Client: The site I'm looking at has a tryptophan set in a loop. It belongs to the endoribonuclease L-PSP from the Terrabacteria group, and I have a 93-residue minibinder to go against it.

Target: MNRQHVSTEHAPRPAGHYSQAIIADGVLYTAGQTPHHPNTWELVGTTIEEQTEQAMRNLAAVLDSCGSDFSHVVKATVHLQNPARDFTGFNETYQKFVSHPYPARTTVGSHLGDFLVEIDVVALCPEKTQSR

Starting binder: DPTDELIKFLLAILKVLEKLAGKEDAKKIRKYVNKIVKDAKKGKLKDLEKDAKKFLKVLKKAEKNAKGKKKLHIAFLARRAKDAISAYLDAMQ

Here is the predicted structure of the unmutated complex.
Amino acid sequence: MNRQHVSTEHAPRPAGHYSQAIIADGVLYTAGQTPHHPNTWELVGTTIEEQTEQAMRNLAAVLDSCGSDFSHVVKATVHLQNPARDFTGFNETYQKFVSHPYPARTTVGSHLGDFLVEIDVVALCPEKTQSR
Amino acid sequence: DPTDELIKFLLAILKVLEKLAGKEDAKKIRKYVNKIVKDAKKGKLKDLEKDAKKFLKVLKKAEKNAKGKKKLHIAFLARRAKDAISAYLDAMQ
Repeated sequence: MNRQHVSTEHAPRPAGHYSQAIIADGVLYTAGQTPHHPNTWELVGTTIEEQTEQAMRNLAAVLDSCGSDFSHVVKATVHLQNPARDFTGFNETYQKFVSHPYPARTTVGSHLGDFLVEIDVVALCPEKTQSR
Repeated sequence: DPTDELIKFLLAILKVLEKLAGKEDAKKIRKYVNKIVKDAKKGKLKDLEKDAKKFLKVLKKAEKNAKGKKKLHIAFLARRAKDAISAYLDAMQ
């Protein structure tokens, strides 16, 4: 089993003992993506919609680095700072990035500090995985 | 390169921290980021560890002095900085 370290400058670089993502046996596992700007670490947006957009864009950059995209995502894990308030706005933005068949998804509340959403995904990498 | 990655990270968060922290705290933050960057470029890991301890204390003070969302953002960047420096020192062993 081969593990590949994934690193793209188009998503926030890791800061600590973790990888931005790992590919193992044609499957991509991402770290949690937050709504911070890839280069400046500024929080992007003040609303759940804006912050979900940025988190999803950071995920898209990681997916793209191995030739994947949201159509290859099989699992999404979503952490919301305030799920009761923000689930609807989160979901309205999230659904713009995904398509049928939709990823399996867990959505939970978590203490995130100064931002509203963090998302990680598991996805197939086309170079190692055939269509179907 | 671990050294380049640490330097890029610290310089990026410095700009954000200067906007979030009070004026006096921001000056101390810049001072210690510059010291850590210098230590890293010269390979002075013992000095870097000392300067990092002081840097993290300054960040804790800046967090305490800040209010609202600025406080939370400083806390987040401080945790990231602590983890980044720890990972760097481990990699350079």

Consultant: That is the target's W41, in a site made of loops. The binder's helix 1 meets the target's R13, A15, W41 and E42, while helix 4 runs from D114 and F115 past W41 to G16 and H17. Every structure and outcome here is a computed prediction, with no binding measurements behind it. Each design is compared with the template, the best one so far.

Client: What does A to R at position 87 of the binder do?

Consultant: It scores below the template. A87, on helix 4, rests against the target's G16 and H17, and with arginine no reliable pose emerges. The large guanidinium group may be awkward so near the loop.

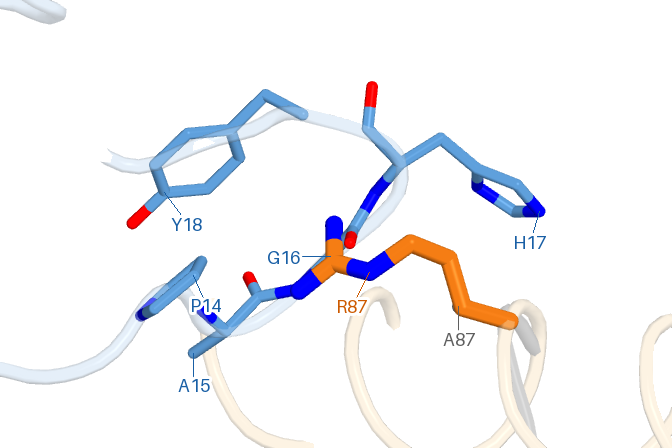
A to R at position 87, laid onto the earlier pose near the target's G16 and H17, with the old side chain gray, the new one orange and target residues blue. Only one of the repeated predictions is pictured each time, with dashes for its possible hydrogen bonds; the text goes by what most predictions agree on, which may be fewer bonds.

Client: And H to R at position 73?

Consultant: This design scores above the template and replaces it. On helix 4, H73 touches the target's D114 and hydrogen bonds to it. Arginine keeps the packing and forms a salt bridge, so a full positive charge probably suits that carboxylate better.

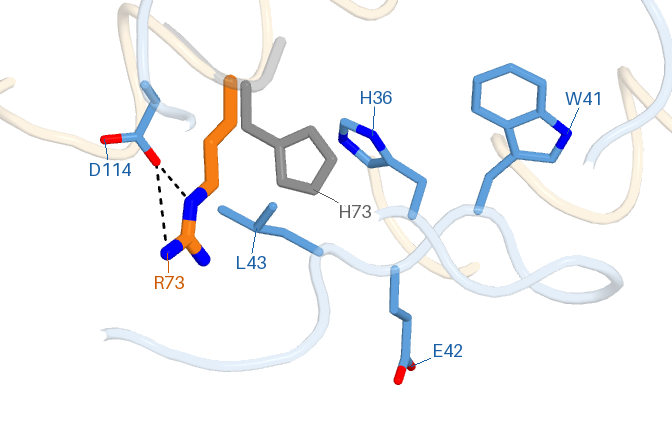
H to R at position 73, with the target's D114.

Client: What about R to P at position 80?

Consultant: Far below the template. R80 lies against the target's A15 and W41, and the proline design has no dependable pose. Proline removes that long side chain and probably distorts helix 4, since it lacks a backbone NH.

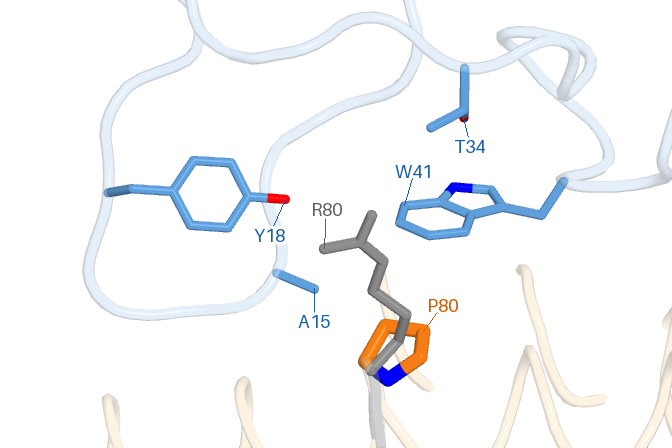
R to P at position 80, near the target's A15 and W41.

Client: Suppose I combine K to H at position 19 with A to V at position 84?

Consultant: The pair scores far below the template. K19, on helix 1, forms a salt bridge with the target's E42, and A84, on helix 4, sits against A15. The mutant cannot be placed with confidence. Lost charge or valine's branching could be responsible.

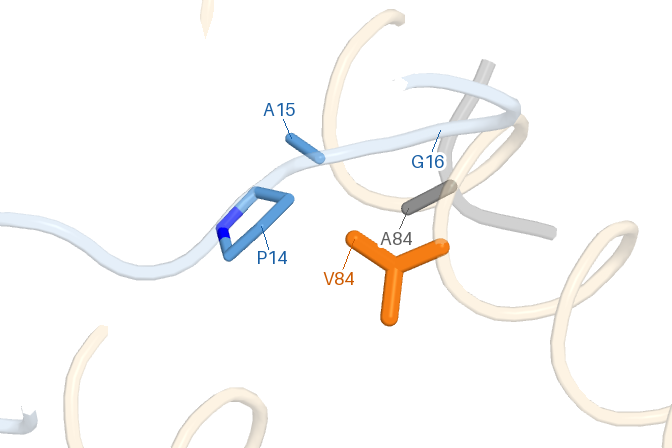
A to V at position 84, beside the target's A15.

Client: How does R to K at position 80 fare?

Consultant: It scores above the template, and we carry it forward. Lysine keeps arginine's contacts with the target's A15 and W41 and adds a hydrogen bond to Y18. Its compact tip seems better placed for the tyrosine.

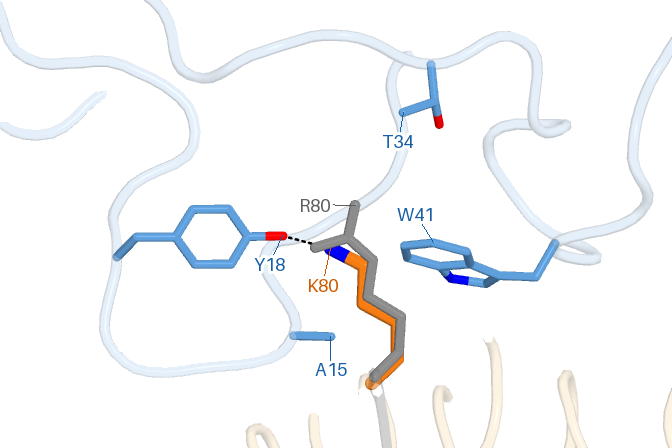
R to K at position 80, with the target's A15, Y18 and W41.

Client: Take K to H at position 80, D to E at position 83 and A to S at position 87.

Consultant: Together they score below the template. The binder's D83 only grazes the target, whereas E83 reaches G16 and hydrogen bonds to the H17 backbone. S87 keeps alanine's contacts. H80 still meets A15 and W41 but loses the Y18 bond, a plausible cost, though no mutation is isolated.

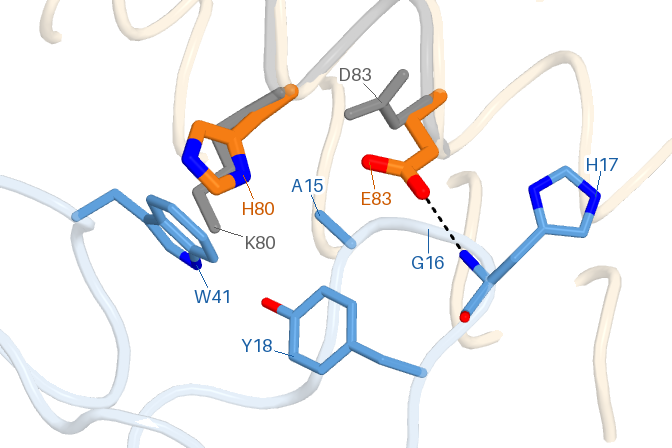
K to H at position 80 and D to E at position 83, near the target's G16, H17 and Y18.

Client: What of L to G at position 14, D to H at position 51 and F to W at position 76?

Consultant: That design scores above the template and takes over. Positions 14 and 51, on helices 1 and 3, have no lasting target contact. On helix 4, W76 meets the target's H36, W41 and F115, as phenylalanine does. A broader ring may cover that aromatic cluster better, but the credit belongs to the set.

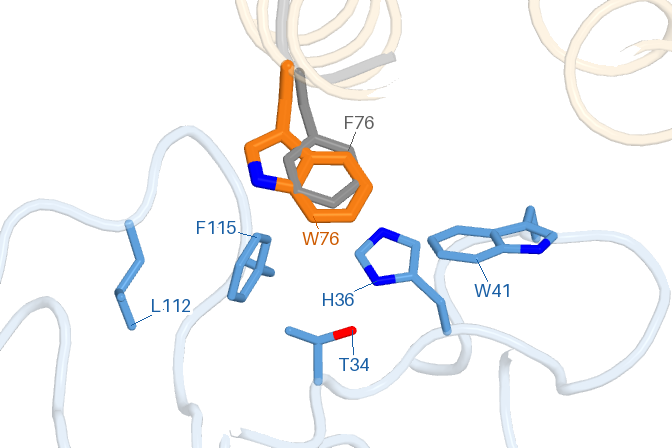
F to W at position 76, among the target's H36, W41 and F115.

Client: And E to L at position 5 with R to I at position 73?

Consultant: They score far below the template. The binder's E5 pairs with the target's R13, and R73 with D114. Hydrophobic side chains can form neither salt bridge, which may be why the pose becomes uncertain.

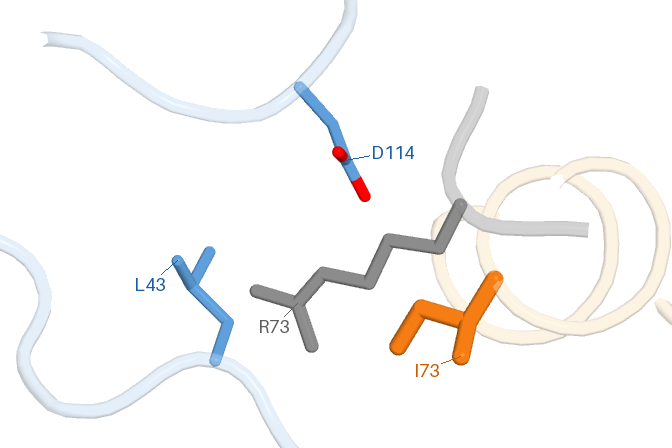
R to I at position 73, near the target's D114.

Client: What happens with D to G at position 83?

Consultant: It scores about level, so the template stays. Either residue only brushes the target's A15, G16 and H17. The binder's K80 loses its Y18 bond and W41 contact here, without an evident penalty.

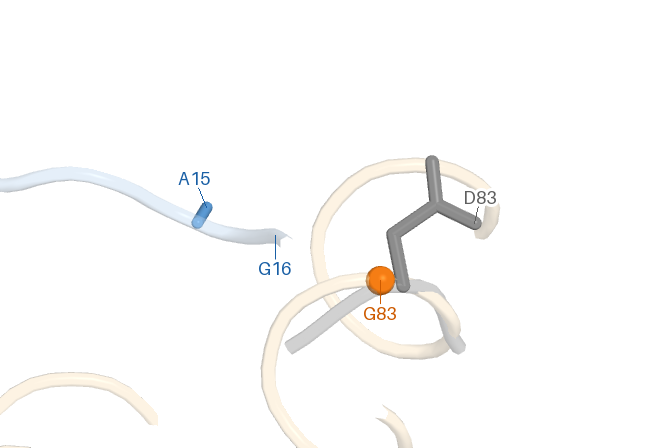
D to G at position 83, opposite the target's A15 and G16.

Client: And L to A at position 20 together with D to G at position 83?

Consultant: This scores far above the template, and both mutations are kept. Position 20, on helix 1, has no stable target contact before or after, and G83 remains peripheral, so the contacts don't explain it. Since glycine alone is neutral, the gain points to A20 or the combination, perhaps through how the helices settle.

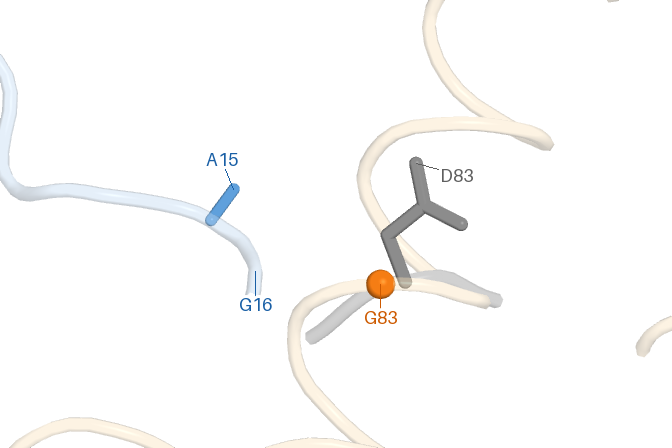
D to G at position 83, with the target's A15 and G16.

Client: How about R to E at position 73 and S to N at position 86?

Consultant: The design scores below the template. E73 still touches the target's D114, but puts like charges together in place of the salt bridge. That is the likelier cause, since position 86 on helix 4 only skims H17 with either residue.

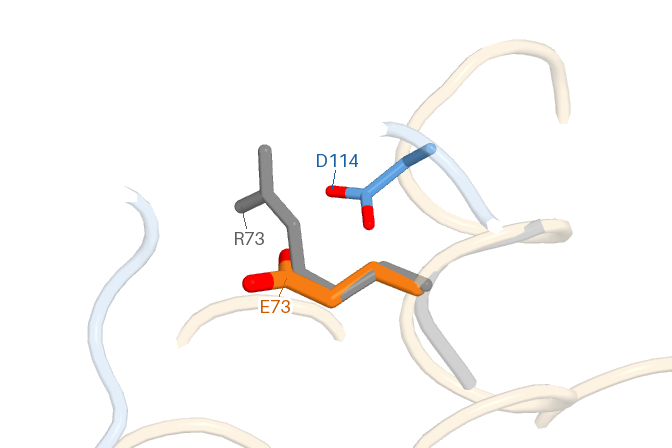
R to E at position 73, beside the target's D114.

Client: Does anything come of K to R at position 69 with A to V at position 87?

Consultant: The pair scores much the same as the template, which remains. On helix 4, K69 grazes the target's D114, and arginine adds only a faint touch of L43. V87 meets G16 and H17 as alanine does, suggesting room for a modest side chain.

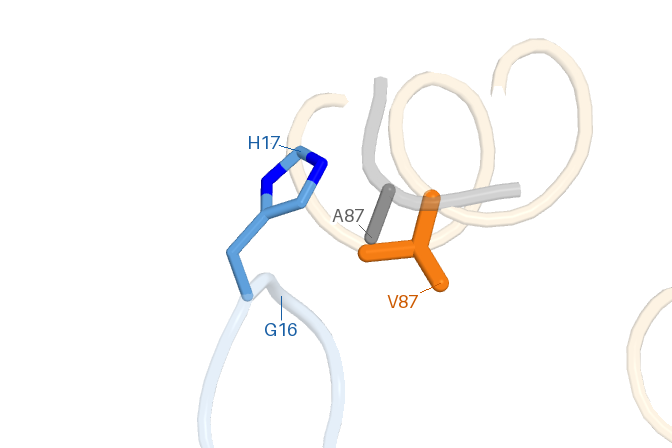
A to V at position 87, against the target's G16 and H17.

Client: Consider W to F at position 76, A to S at position 87 and M to K at position 92.

Consultant: They score on a par with the template and are not adopted. F76 holds the target's H36, W41 and F115 but loses G113, which W76 reaches in this template. S87 adds a hydrogen bond to the G16 backbone, and position 92 stays off the interface. Either aromatic appears workable at 76.

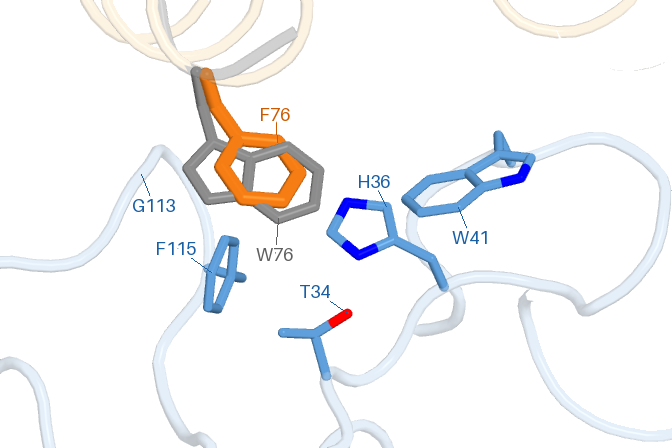
W to F at position 76, among the target's H36, W41, G113 and F115.

Client: And L to S at position 72 with W to L at position 76?

Consultant: Far below the template. The binder's L72 covers the target's G113 and D114, while serine keeps only D114. L76 retains G113 and F115 but gives up H36 and W41, and K80 loses its Y18 bond. Shrinking both side chains probably leaves this patch poorly filled.

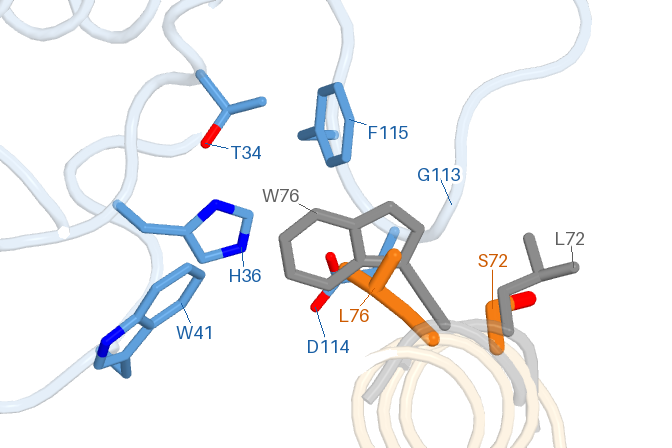
W to L at position 76 and L to S at position 72, near the target's H36, W41, D114 and F115.

Client: What about R to F at position 73?

Consultant: On its own, that mutation scores far below the template. Phenylalanine still lies against the target's D114, but the salt bridge is gone. A nonpolar ring presumably shields the carboxylate from water while offering it no partner.

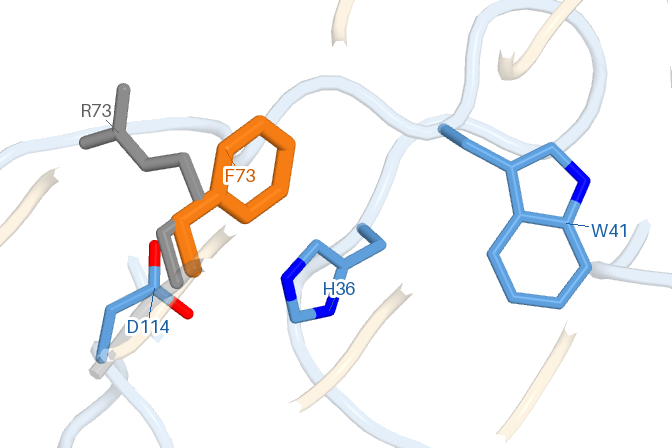
R to F at position 73, with the target's D114.

Client: Suppose K to T at position 80 comes with A to K at position 87?

Consultant: The result scores below the template. In this template K80 contacts the target's A15 and Y18, whereas T80 touches only W41. K87 keeps G16 and H17 and bonds to the G16 backbone, so length alone doesn't explain arginine's trouble there. The binder's A84 also gains a backbone hydrogen bond with A15. These additions apparently don't offset the losses.

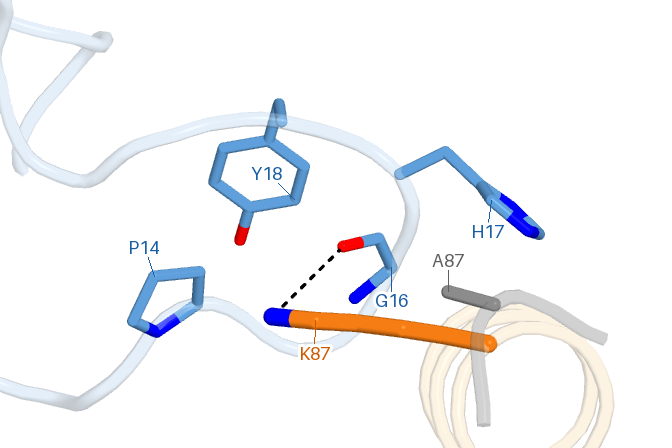
A to K at position 87, near the target's G16 and H17.

Client: Take R to T at position 73, A to K at position 84 and D to E at position 90.

Consultant: That trio scores below the template. K84 keeps the target's A15 and adds a hydrogen bond to the P14 backbone. E90, on helix 4, keeps aspartate's bond to H17 and also packs against it. T73 trades the D114 salt bridge for a hydrogen bond, a likely cost given the other changes at 73.

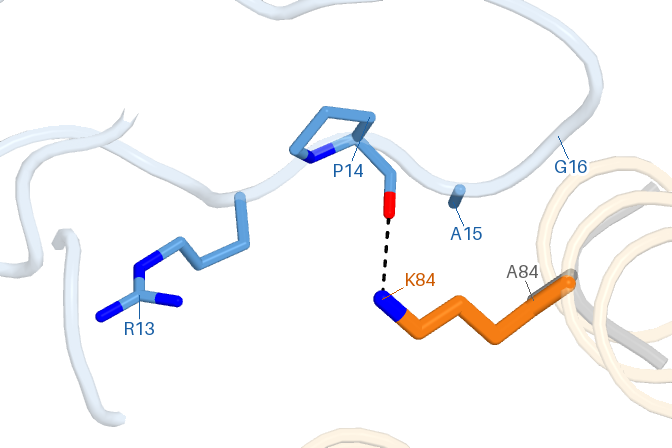
A to K at position 84, beside the target's P14 and A15.

Client: And E to D at position 5 with V to M at position 16?

Consultant: It scores far below the template. D5 keeps the salt bridge with the target's R13 and packs against it too. V16, on helix 1, touches E42, and methionine reaches W41 as well. The contacts give no clear reason, though a shorter acid or longer hydrophobe might shift the helix.

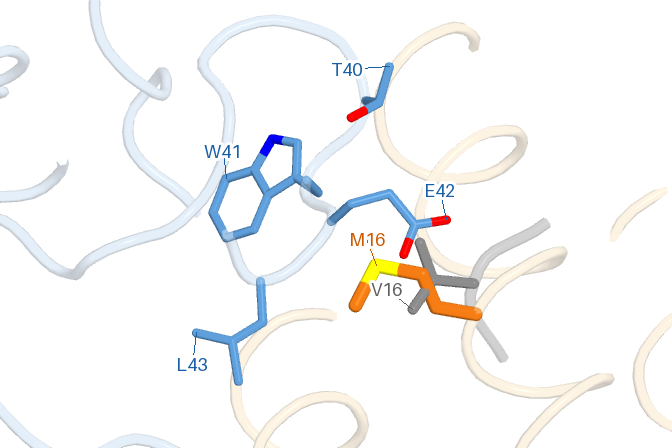
V to M at position 16, near the target's W41 and E42.

Client: Which design comes out best?

Consultant: The one with G14, A20, H51, R73, W76, K80 and G83. It scores far above the start and has a confidently predicted interface.

Final binder: DPTDELIKFLLAIGKVLEKAAGKEDAKKIRKYVNKIVKDAKKGKLKDLEKHAKKFLKVLKKAEKNAKGKKKLRIAWLARKAKGAISAYLDAMQ

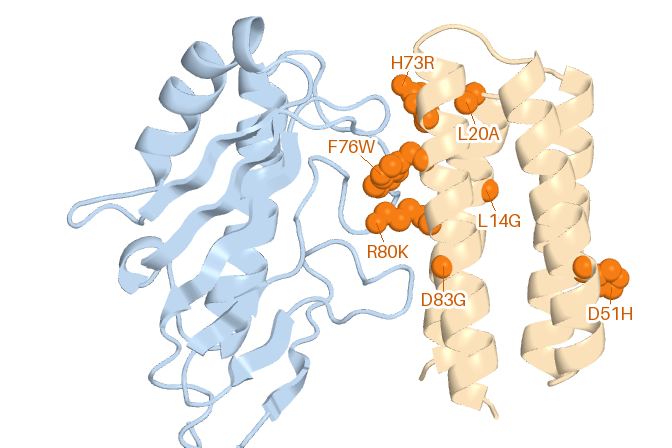
The final complex, with the target pale blue, the binder pale orange and side chains that differ from the start as orange spheres.

Client: So what does this target want from a binder?

Consultant: The predictions favor arginine at binder position 73 for the target's D114, an aromatic at 76 against H36, W41 and F115, and lysine at 80 toward Y18, with L72 alongside. On helix 1, the best design uses F9 and I13 to cover W41, A12 and V16 to meet T40 and E42, and E5 and K19 to pair with R13 and E42. Small residues at 84 and 87 suit the loop from A15 to H17, and D90 bonds to H17. Alanine at 20 with glycine at 83 is favored despite little direct contact.

They argue against nonpolar or acidic residues at 73, proline at 80, arginine at 87, and shrinking 72 and 76 together. Extra contacts are not enough in themselves, since several designs gain hydrogen bonds and still score below the template.